The surface this nanobody covers is a patch of helix and adjoining loop, hydrophobic in part and charged in places, on a DUF222 domain-containing protein from Gordonia. All structures and binding outcomes here are computed predictions, not measurements.

The target, possibly one domain of the full protein: MFDGADPASLSDEVLEVRVLGYAAQITALTAEFLSLVAELDERESWRGPGIHSLAQWLSWKAGISQRTAHEQVRVAKSLRELPLIRKAFGAGRLTYSKVRALTRVATP

The starting nanobody: QVQLQESGGGLVQPGGSLRLSCAASGSVSGIVLLGWYRQPPGKQREWVATIEFDDDTQYADSVKGRFAISRDNAKNTVYLQMNDLKPEDTAVYYCNAILLRSESWGQGTQVTVSS

Modelled complex:
Amino acid sequence: MFDGADPASLSDEVLEVRVLGYAAQITALTAEFLSLVAELDERESWRGPGIHSLAQWLSWKAGISQRTAHEQVRVAKSLRELPLIRKAFGAGRLTYSKVRALTRVATP
Amino acid sequence: QVQLQESGGGLVQPGGSLRLSCAASGSVSGIVLLGWYRQPPGKQREWVATIEFDDDTQYADSVKGRFAISRDNAKNTVYLQMNDLKPEDTAVYYCNAILLRSESWGQGTQVTVSS
């Protein structure tokens, strides 16, 4: 967690460093999350009565919109076939927005 | 296929500067990431800096503020400007290109920082 300081009390330099640091952490967590979503998709453990897709399950269980869940599942599945991009994403060398864009132009 | 050719290495005194170049040829429009790695004597290759196709850059903590990665799209060349060089920067420097499904490395160029 933060040190508890009110953001308004931080110097511009400290604030900027913390914003960028948290953006990097969010990117790293997103990469880890999508690797787990890809594994979940492979196992199909989410199937059950009233559950028609992994995106529906994810939307329900994680409380995110169906649109976001569908996109996250799509990206997670695409990255299975793009190991170099997945590695770069996990290393923090690509943002999620750029990974999304790359998965849209990738063809088998 | 992308081919990479590094140049610009050499011997330099501590505090000095060098600029490395990496000329890319072949299927260069497919490059997603260009970057620099280095292998110090007796150590594993380590990441130094990356530039994305849209010019976003990232740096390893050990070089932040001293090194700058850039590129010239007209020449298909990426550069690493290295300032305030230290003995620990001594390494073979490698250019790397990542495409969607393939990766290319250059042959390396030696940088030696010594009194």
């Amino acid at each position: 967690m933060f040190d508890g300081a009110d953001p308004a009390s931080l110097s511009d330099e400290v604030l900027e460093v913390r914003v960028l640091g948290y953006a990097a952490q969010i990117t790293a967590l997103t990469a880890e999350f999508l690797s787990l979503v890809a594994e979940l998709d492979e196992r199909e453990s989410w199937r059950g009565p009233g559950i028609h897709s992994l995106a529906q399950w994810l939307s329900w269980k994680a409380g995110i919109s169906q649109r976001t869940a569908h996109e996250q599942v799509r990206v997670a599945k695409s990255l299975r076939e793009l190991p170099l991009i997945r590695k770069a994403f996990g290393a923090g060398r690509l943002t999620y927005s750029k990974v999304r864009a790359l998965t849209r132009v990738a063809t088998p | 296929q992308v081919q990479l050719q590094e140049s610009g290495g050499g011997l330099v005194q501590p505090g000095g500067s060098l600029r490395l170049s990496c000329a890319a040829s072949g299927s260069v429009s497919g490059i997603v990431l260009l970057g620099w790695y280095r292998q110090p004597p007796g150590k594993q290759r380590e990441w130094v800096a990356t530039i994305e196709f849209d010019d976003d850059t990232q740096y390893a903590d050990s070089v932040k503020g001293r090194f700058a990665i850039s590129r010239d799209n007209a020449k298909n060349t990426v550069y690493l400007q290295m300032n305030d060089l230290k003995p620990e920067d001594t390494a073979v420097y490698y250019c790397n290109a990542i495409l969607l499904r393939s990766e290319s490395w250059g042959q390396g160029t030696q940088v030696t920082v010594s009194s």

Numbering is sequential along each chain, not by an antibody scheme. The target's helices present Leu84, Ile85, Lys98 and Leu102, and its loops add Leu82, Gly92, Arg93, Leu94, Ala106 and Thr107. Every change is to the binder, and each variant is built on the best design so far, called the parent.

With the starting design as the baseline, changing Thr50 to Ile, Glu52 to Leu, Leu99 to Thr and Leu100 to Ser sharply lowers predicted affinity. In the parent, Glu52 in CDR2 forms a salt bridge with target Lys98, and Leu100 in CDR3 rests against target Ile85, Leu102 and Ala106. Losing both a charge pair and a hydrophobic contact may be the cause, but the variant has no reliable pose to inspect.

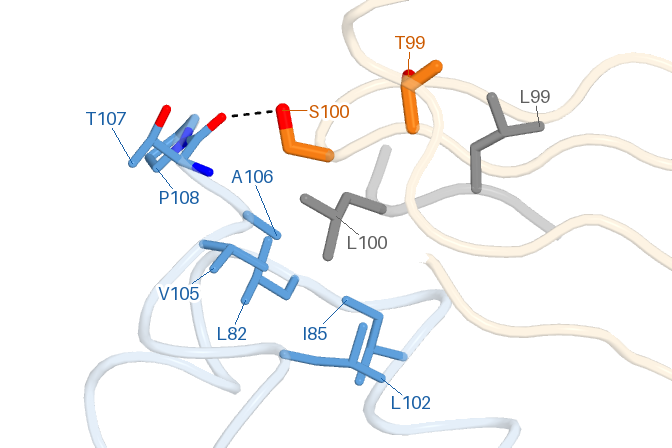
Leu100 to Ser and Leu99 to Thr near target Ile85, Leu102 and Ala106, with old side chains gray, new ones orange and target residues blue. In every panel, a dashed line is a polar contact in that particular model; only those that persist from model to model count as bonds in the text.

Relative to the parent, Val32 to Ile with Leu100 to Ala greatly weakens the modelled association. Val32 in CDR1 shares target Ile85 and Leu102 with binder Leu100, so one side chain grows and another shrinks on the same hydrophobic patch. Either could spoil the fit, and no dependable complex emerges.

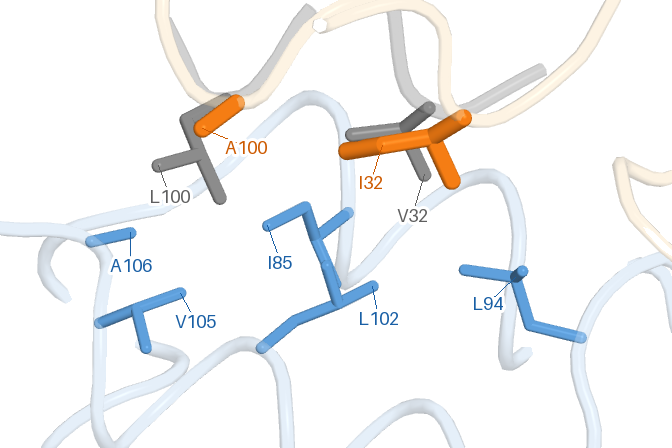
Leu100 to Ala and Val32 to Ile, with target Ile85, Leu94, Leu102 and Ala106.

With Leu33 to Ile, Glu52 to Asp, Leu99 to Thr and Leu100 to Ser in place, predicted binding stays about level, and the parent is kept. Ile33 still lies against target Leu94, and Asp52 keeps the salt bridge to target Lys98. Ser100 only grazes the hydrophobic patch, while binder Asp54 loses its bridge and binder Arg101 leaves target Leu82. The same CDR3 changes appear in the first variant, so the difference lies at positions 33, 50 or 52, plausibly in the retained acid.

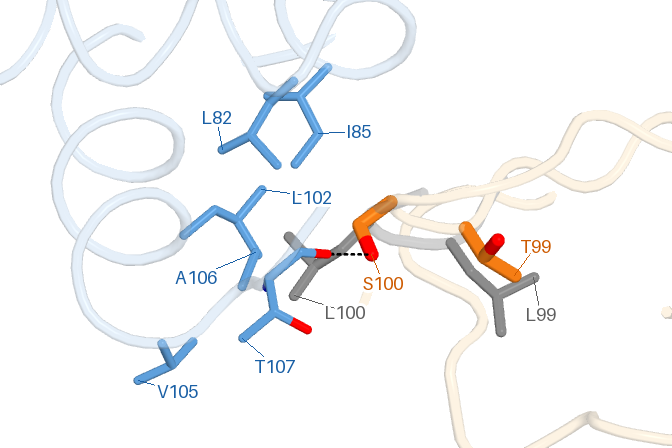
Leu100 to Ser and Leu99 to Thr, with target Leu82, Ile85, Ala106 and Thr107.

When you change Val32 to Tyr, Asp54 to His, Ser102 to Gly and Glu103 to Trp, expected affinity falls steeply. The parent's Asp54 pairs with target Lys98, and its Glu103 lies along target Leu84. The lost charge or a ring crowding the valine's site could be responsible, though the binder's placement is too uncertain to tell.

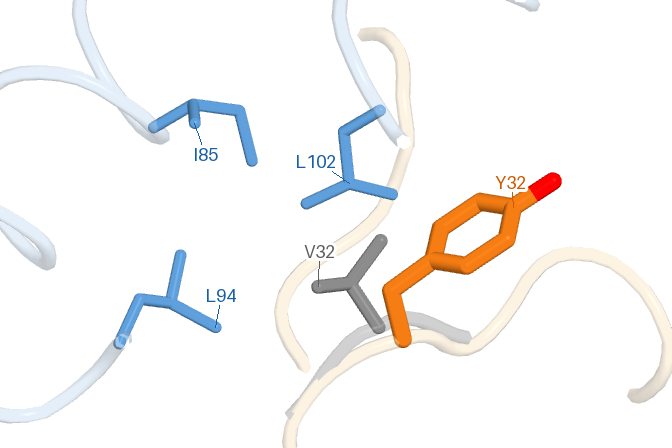
Val32 to Tyr laid onto the parent's pose, with target Ile85, Leu94 and Leu102.

The variant with Leu100 to Arg and Arg101 to Thr is predicted to bind far worse. The parent's Arg101 leans on target Leu82 and hydrogen-bonds to the backbone of target Thr107. Threonine probably lacks that reach, while arginine at 100 would bring a charge onto hydrophobic surface. No clear pose is available to confirm either idea.

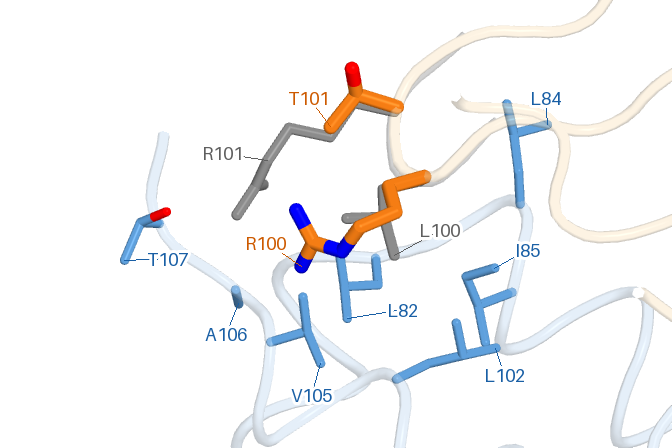
Leu100 to Arg and Arg101 to Thr, with target Leu82, Ile85, Leu102 and Thr107.

Against the parent, Val32 to Leu with Leu33 to Ile lowers computed affinity by a wide margin. These CDR1 neighbours normally cover target Ile85, Leu102 and Leu94, and the variant cannot be placed with confidence. Ile33 is tolerated in the third variant, so suspicion falls on the longer side chain at 32.

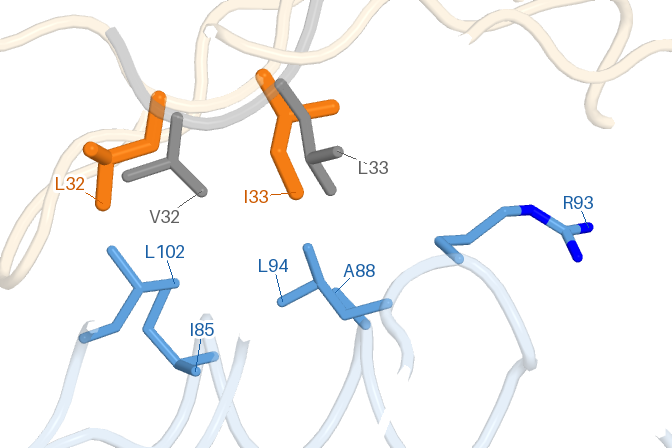
Val32 to Leu and Leu33 to Ile, with target Ile85, Leu94 and Leu102.

Asp56 to Asn with Leu100 to Phe leaves the predicted association much weaker than the parent's. Asparagine removes the charge that binder Asp56 offers target Lys98, and phenylalanine, though hydrophobic, is broader and flatter than leucine. Without a trustworthy pose, the two effects remain entangled.

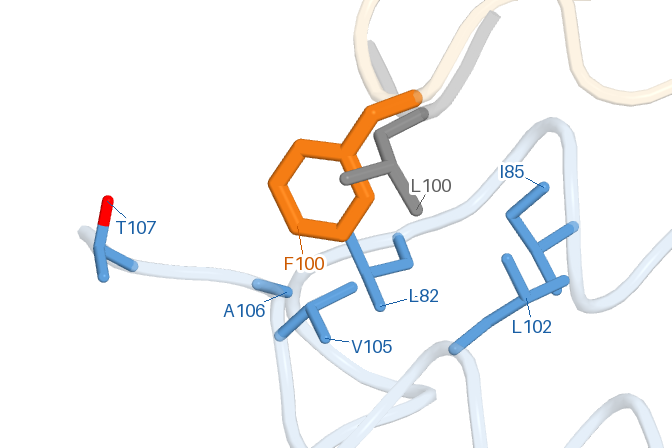
Leu100 to Phe laid onto the parent's pose, with target Ile85, Leu102 and Ala106.

With Val32 to Trp, Glu52 to Gly, Ile98 to Met and Ser102 to Val in place, modelled binding falls heavily. The parent's Ile98 and Ser102 only brush the target around Leu84. The bulky ring at 32 and the lost salt bridge at 52 are therefore likelier reasons that no settled complex appears.

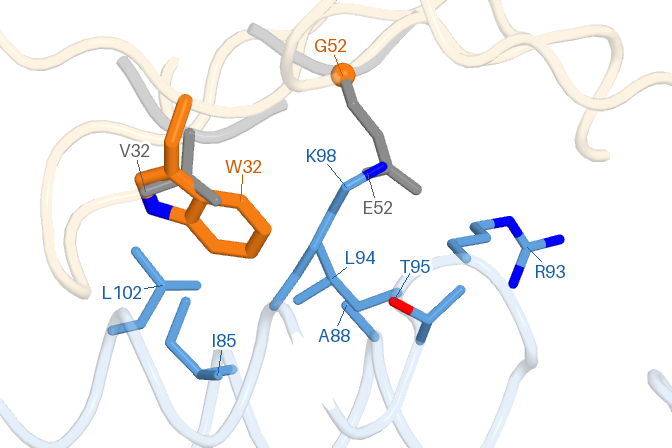
Val32 to Trp and Glu52 to Gly laid onto the parent's pose, with target Ile85, Leu94, Lys98 and Leu102.

When you change Thr50 to His, Asp56 to Glu, Leu100 to Ile and Arg101 to Lys, predicted affinity drops sharply. Binder Thr50 only skims target Arg93, while the other three changes keep their chemical class but alter length or branching at established contacts. Shape may matter as much as class, although the pose is unresolved and histidine could also be at fault.

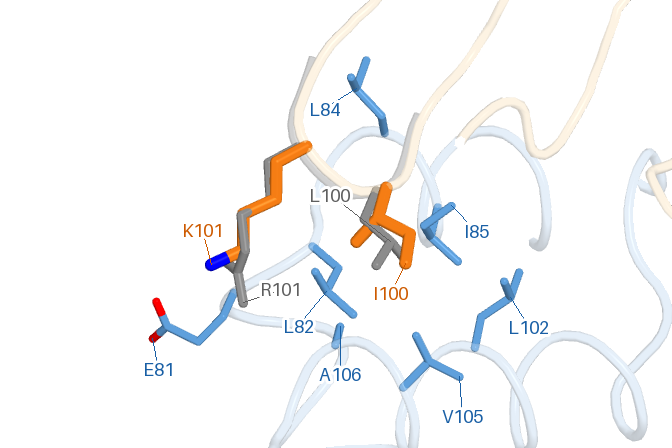
Leu100 to Ile and Arg101 to Lys, with target Leu82, Ile85, Leu102 and Ala106.

The variant with Thr50 to Gln and Leu99 to Arg is predicted to bind far better, and it becomes the parent. Longer than threonine and tipped with an amide, Gln50 hydrogen-bonds to both the side chain and the backbone of target Arg93. Binder Tyr37 gains a hydrogen bond to that arginine, and binder Gln58 shifts its bond from the target backbone at Gly92 to Arg93. Binder Glu52 loses its packing against target Lys98 but keeps the salt bridge. Arg99, like the leucine, hardly meets the target, so the new polar network is the likelier source of the gain.

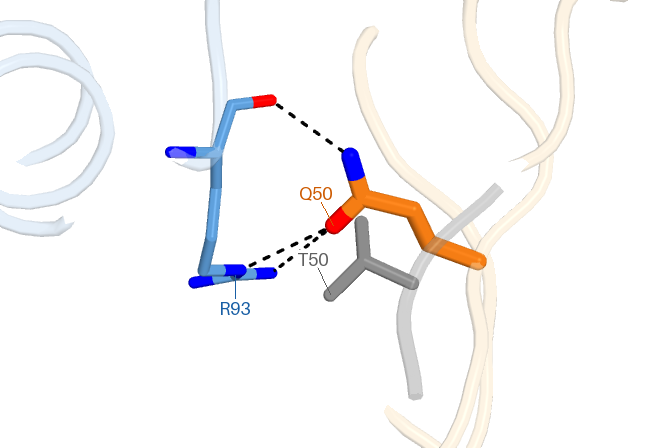
Thr50 to Gln, with target Arg93.

With this new parent as the baseline, Ser29 to Phe with Leu100 to Ala greatly lowers expected affinity. Binder Ser29 has no consistent target contact, whereas alanine strips away most of the side chain covering target Ile85, Leu102 and Ala106. The truncation is the more obvious suspect, but the pose is uncertain and the third variant tolerates a small residue there.

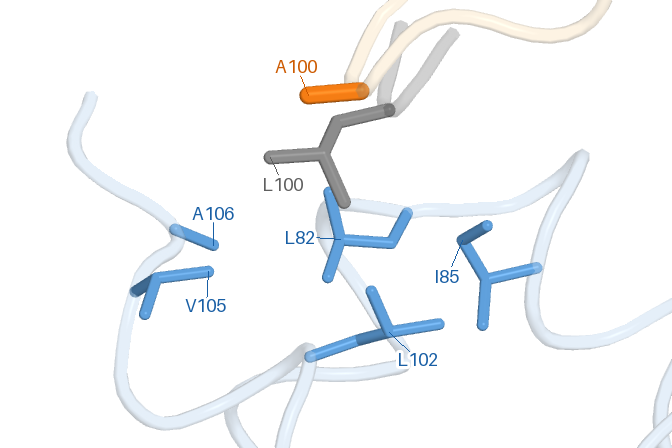
Leu100 to Ala laid onto the parent's pose, with target Ile85, Leu102 and Ala106.

Relative to the parent, Leu33 to Tyr, Phe53 to Leu, Arg101 to Trp and Glu103 to Arg severely weaken the computed association. All four original residues touch the target, with Phe53 lying against target Lys98 and Leu102. The changes span all three CDRs and leave no credible pose, so none can be singled out.

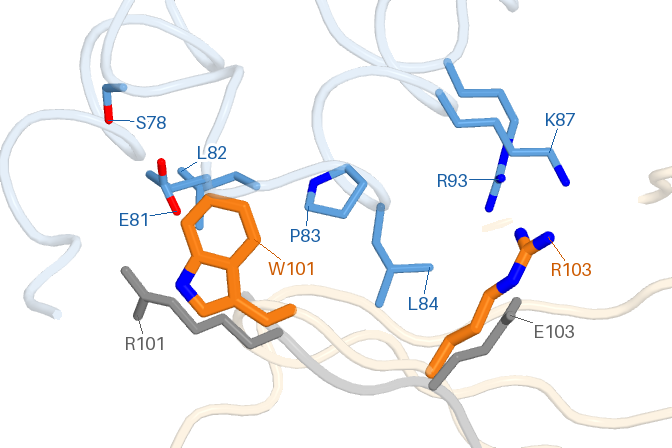
Arg101 to Trp and Glu103 to Arg laid onto the parent's pose, with target Glu81, Leu82 and Leu84.

With Glu52 to Asp, Asp54 to Glu, Gln58 to Leu and Arg99 back to Leu in place, predicted binding rises, and this variant becomes the parent. Both acids still bridge to target Lys98, with close packing passing from position 54 to 52. Leu58 gives up the backbone hydrogen bond and makes only light contact, yet binder Leu33 and Gln50 now press against target Arg93. A snugger fit around that arginine may explain the gain. The reversion also suggests that Arg99 is not needed for the earlier improvement.

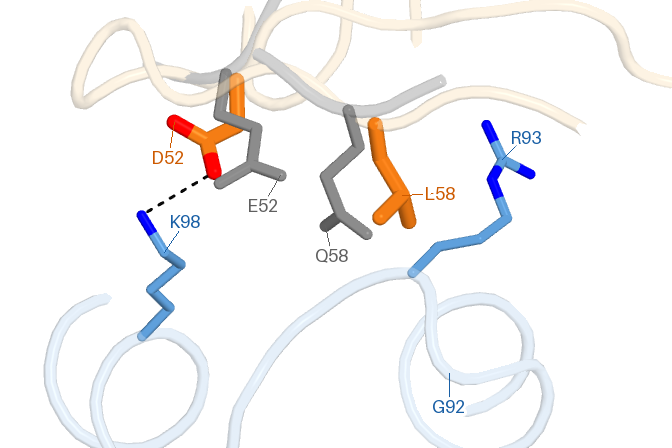
Glu52 to Asp and Gln58 to Leu, with target Gly92, Arg93 and Lys98.

When you change Asp52 to Glu and Phe53 to Gly, modelled affinity falls a long way. Glu52 keeps both packing and salt bridge with target Lys98, but glycine loses the ring's contacts with target Lys98 and Leu102, and binder Glu54 loses its bridge. Since Glu52 serves in earlier parents, the missing ring is the probable cause, perhaps compounded by a more flexible CDR2.

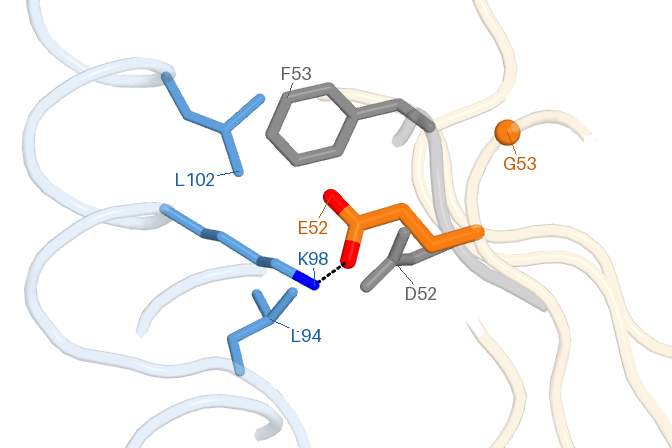
Asp52 to Glu and Phe53 to Gly, with target Leu94, Lys98 and Leu102.

The variant with Phe53 to Ile, Leu58 to Asn, Arg101 to Pro and Glu103 to Arg is expected to bind far worse. It gives up the aromatic ring beside target Lys98 and the arginine beside target Leu82, and proline may also distort CDR3. These remain guesses because the complex is poorly defined.

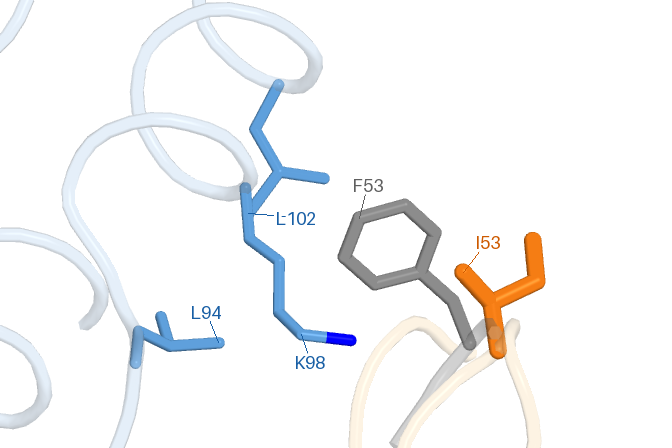
Phe53 to Ile laid onto the parent's pose, with target Leu94, Lys98 and Leu102.

Against the parent, Leu99 to Ile, Leu100 to Phe, Arg101 to His and Ser102 to Ala sharply lower predicted affinity. Binder positions 99 and 102 make only glancing contact, so the rings at 100 and 101 are more likely to blame. They may fit poorly around target Leu82 and Ile85, though no firm pose shows this.

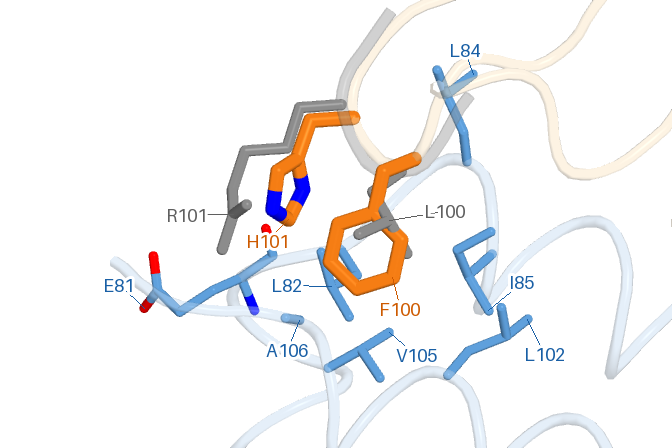
Leu100 to Phe and Arg101 to His laid onto the parent's pose, with target Leu82, Ile85 and Leu102.

Relative to the parent, Leu58 to Trp with Ser102 to Asn weakens the modelled association. Trp58 merely skirts target Gly92, Arg93 and Thr95, and Asn102 stays marginal at target Leu84. Meanwhile, target Arg93 loses its packing with binder Leu33 and its side-chain hydrogen bond with binder Gln50. The large ring may unsettle that network while adding little of its own.

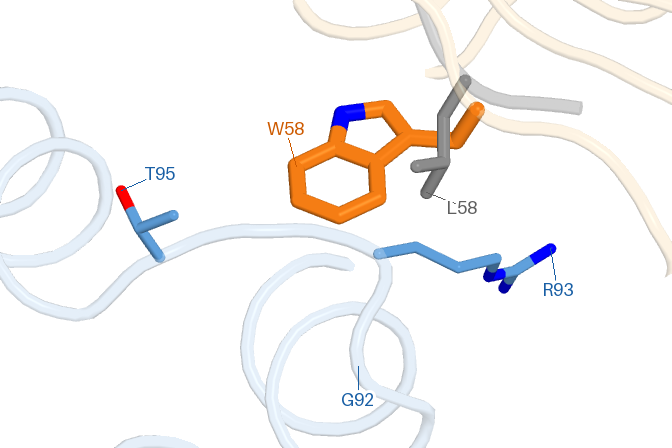
Leu58 to Trp, with target Gly92, Arg93 and Thr95.

The best design overall carries Thr50 to Gln, Glu52 to Asp, Asp54 to Glu and Gln58 to Leu. It has a confidently modelled interface and is predicted to bind far better than the start.

Its sequence: QVQLQESGGGLVQPGGSLRLSCAASGSVSGIVLLGWYRQPPGKQREWVAQIDFEDDTLYADSVKGRFAISRDNAKNTVYLQMNDLKPEDTAVYYCNAILLRSESWGQGTQVTVSS

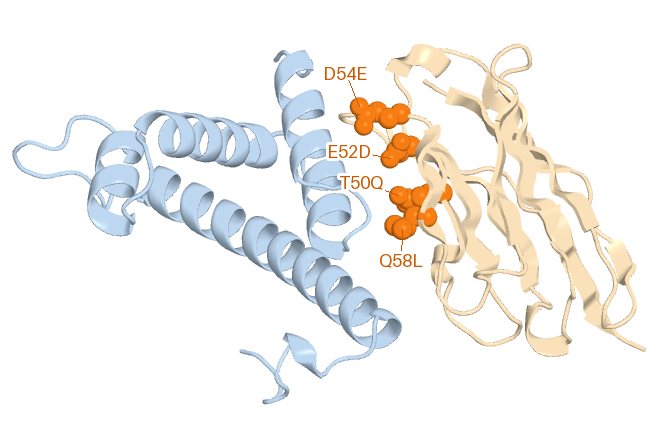
The whole final complex, with the target pale blue, the binder pale orange and side chains that differ from the start as orange spheres.

The predictions favor a binder that engages three parts of this target. At target Arg93, they favor a hydrogen-bonding glutamine at binder position 50, supported by Tyr37, Trp47 and Leu33. At target Lys98, they favor acids at binder positions 52, 54 and 56, with the Phe53 ring alongside. On the hydrophobic patch around target Ile85 and Leu102, they favor the binder's compact Val32 and aliphatic Leu100, with its Arg101 and Glu103 covering target Leu82 and Leu84 nearby.

They disfavor variants that enlarge binder position 32, neutralize a CDR2 acid, remove the ring at 53, replace Arg101 or put a bulky ring at 58. Replacing Leu100 at best breaks even. Each of these cautions rests on changes made in combination, so none is established for a single residue alone.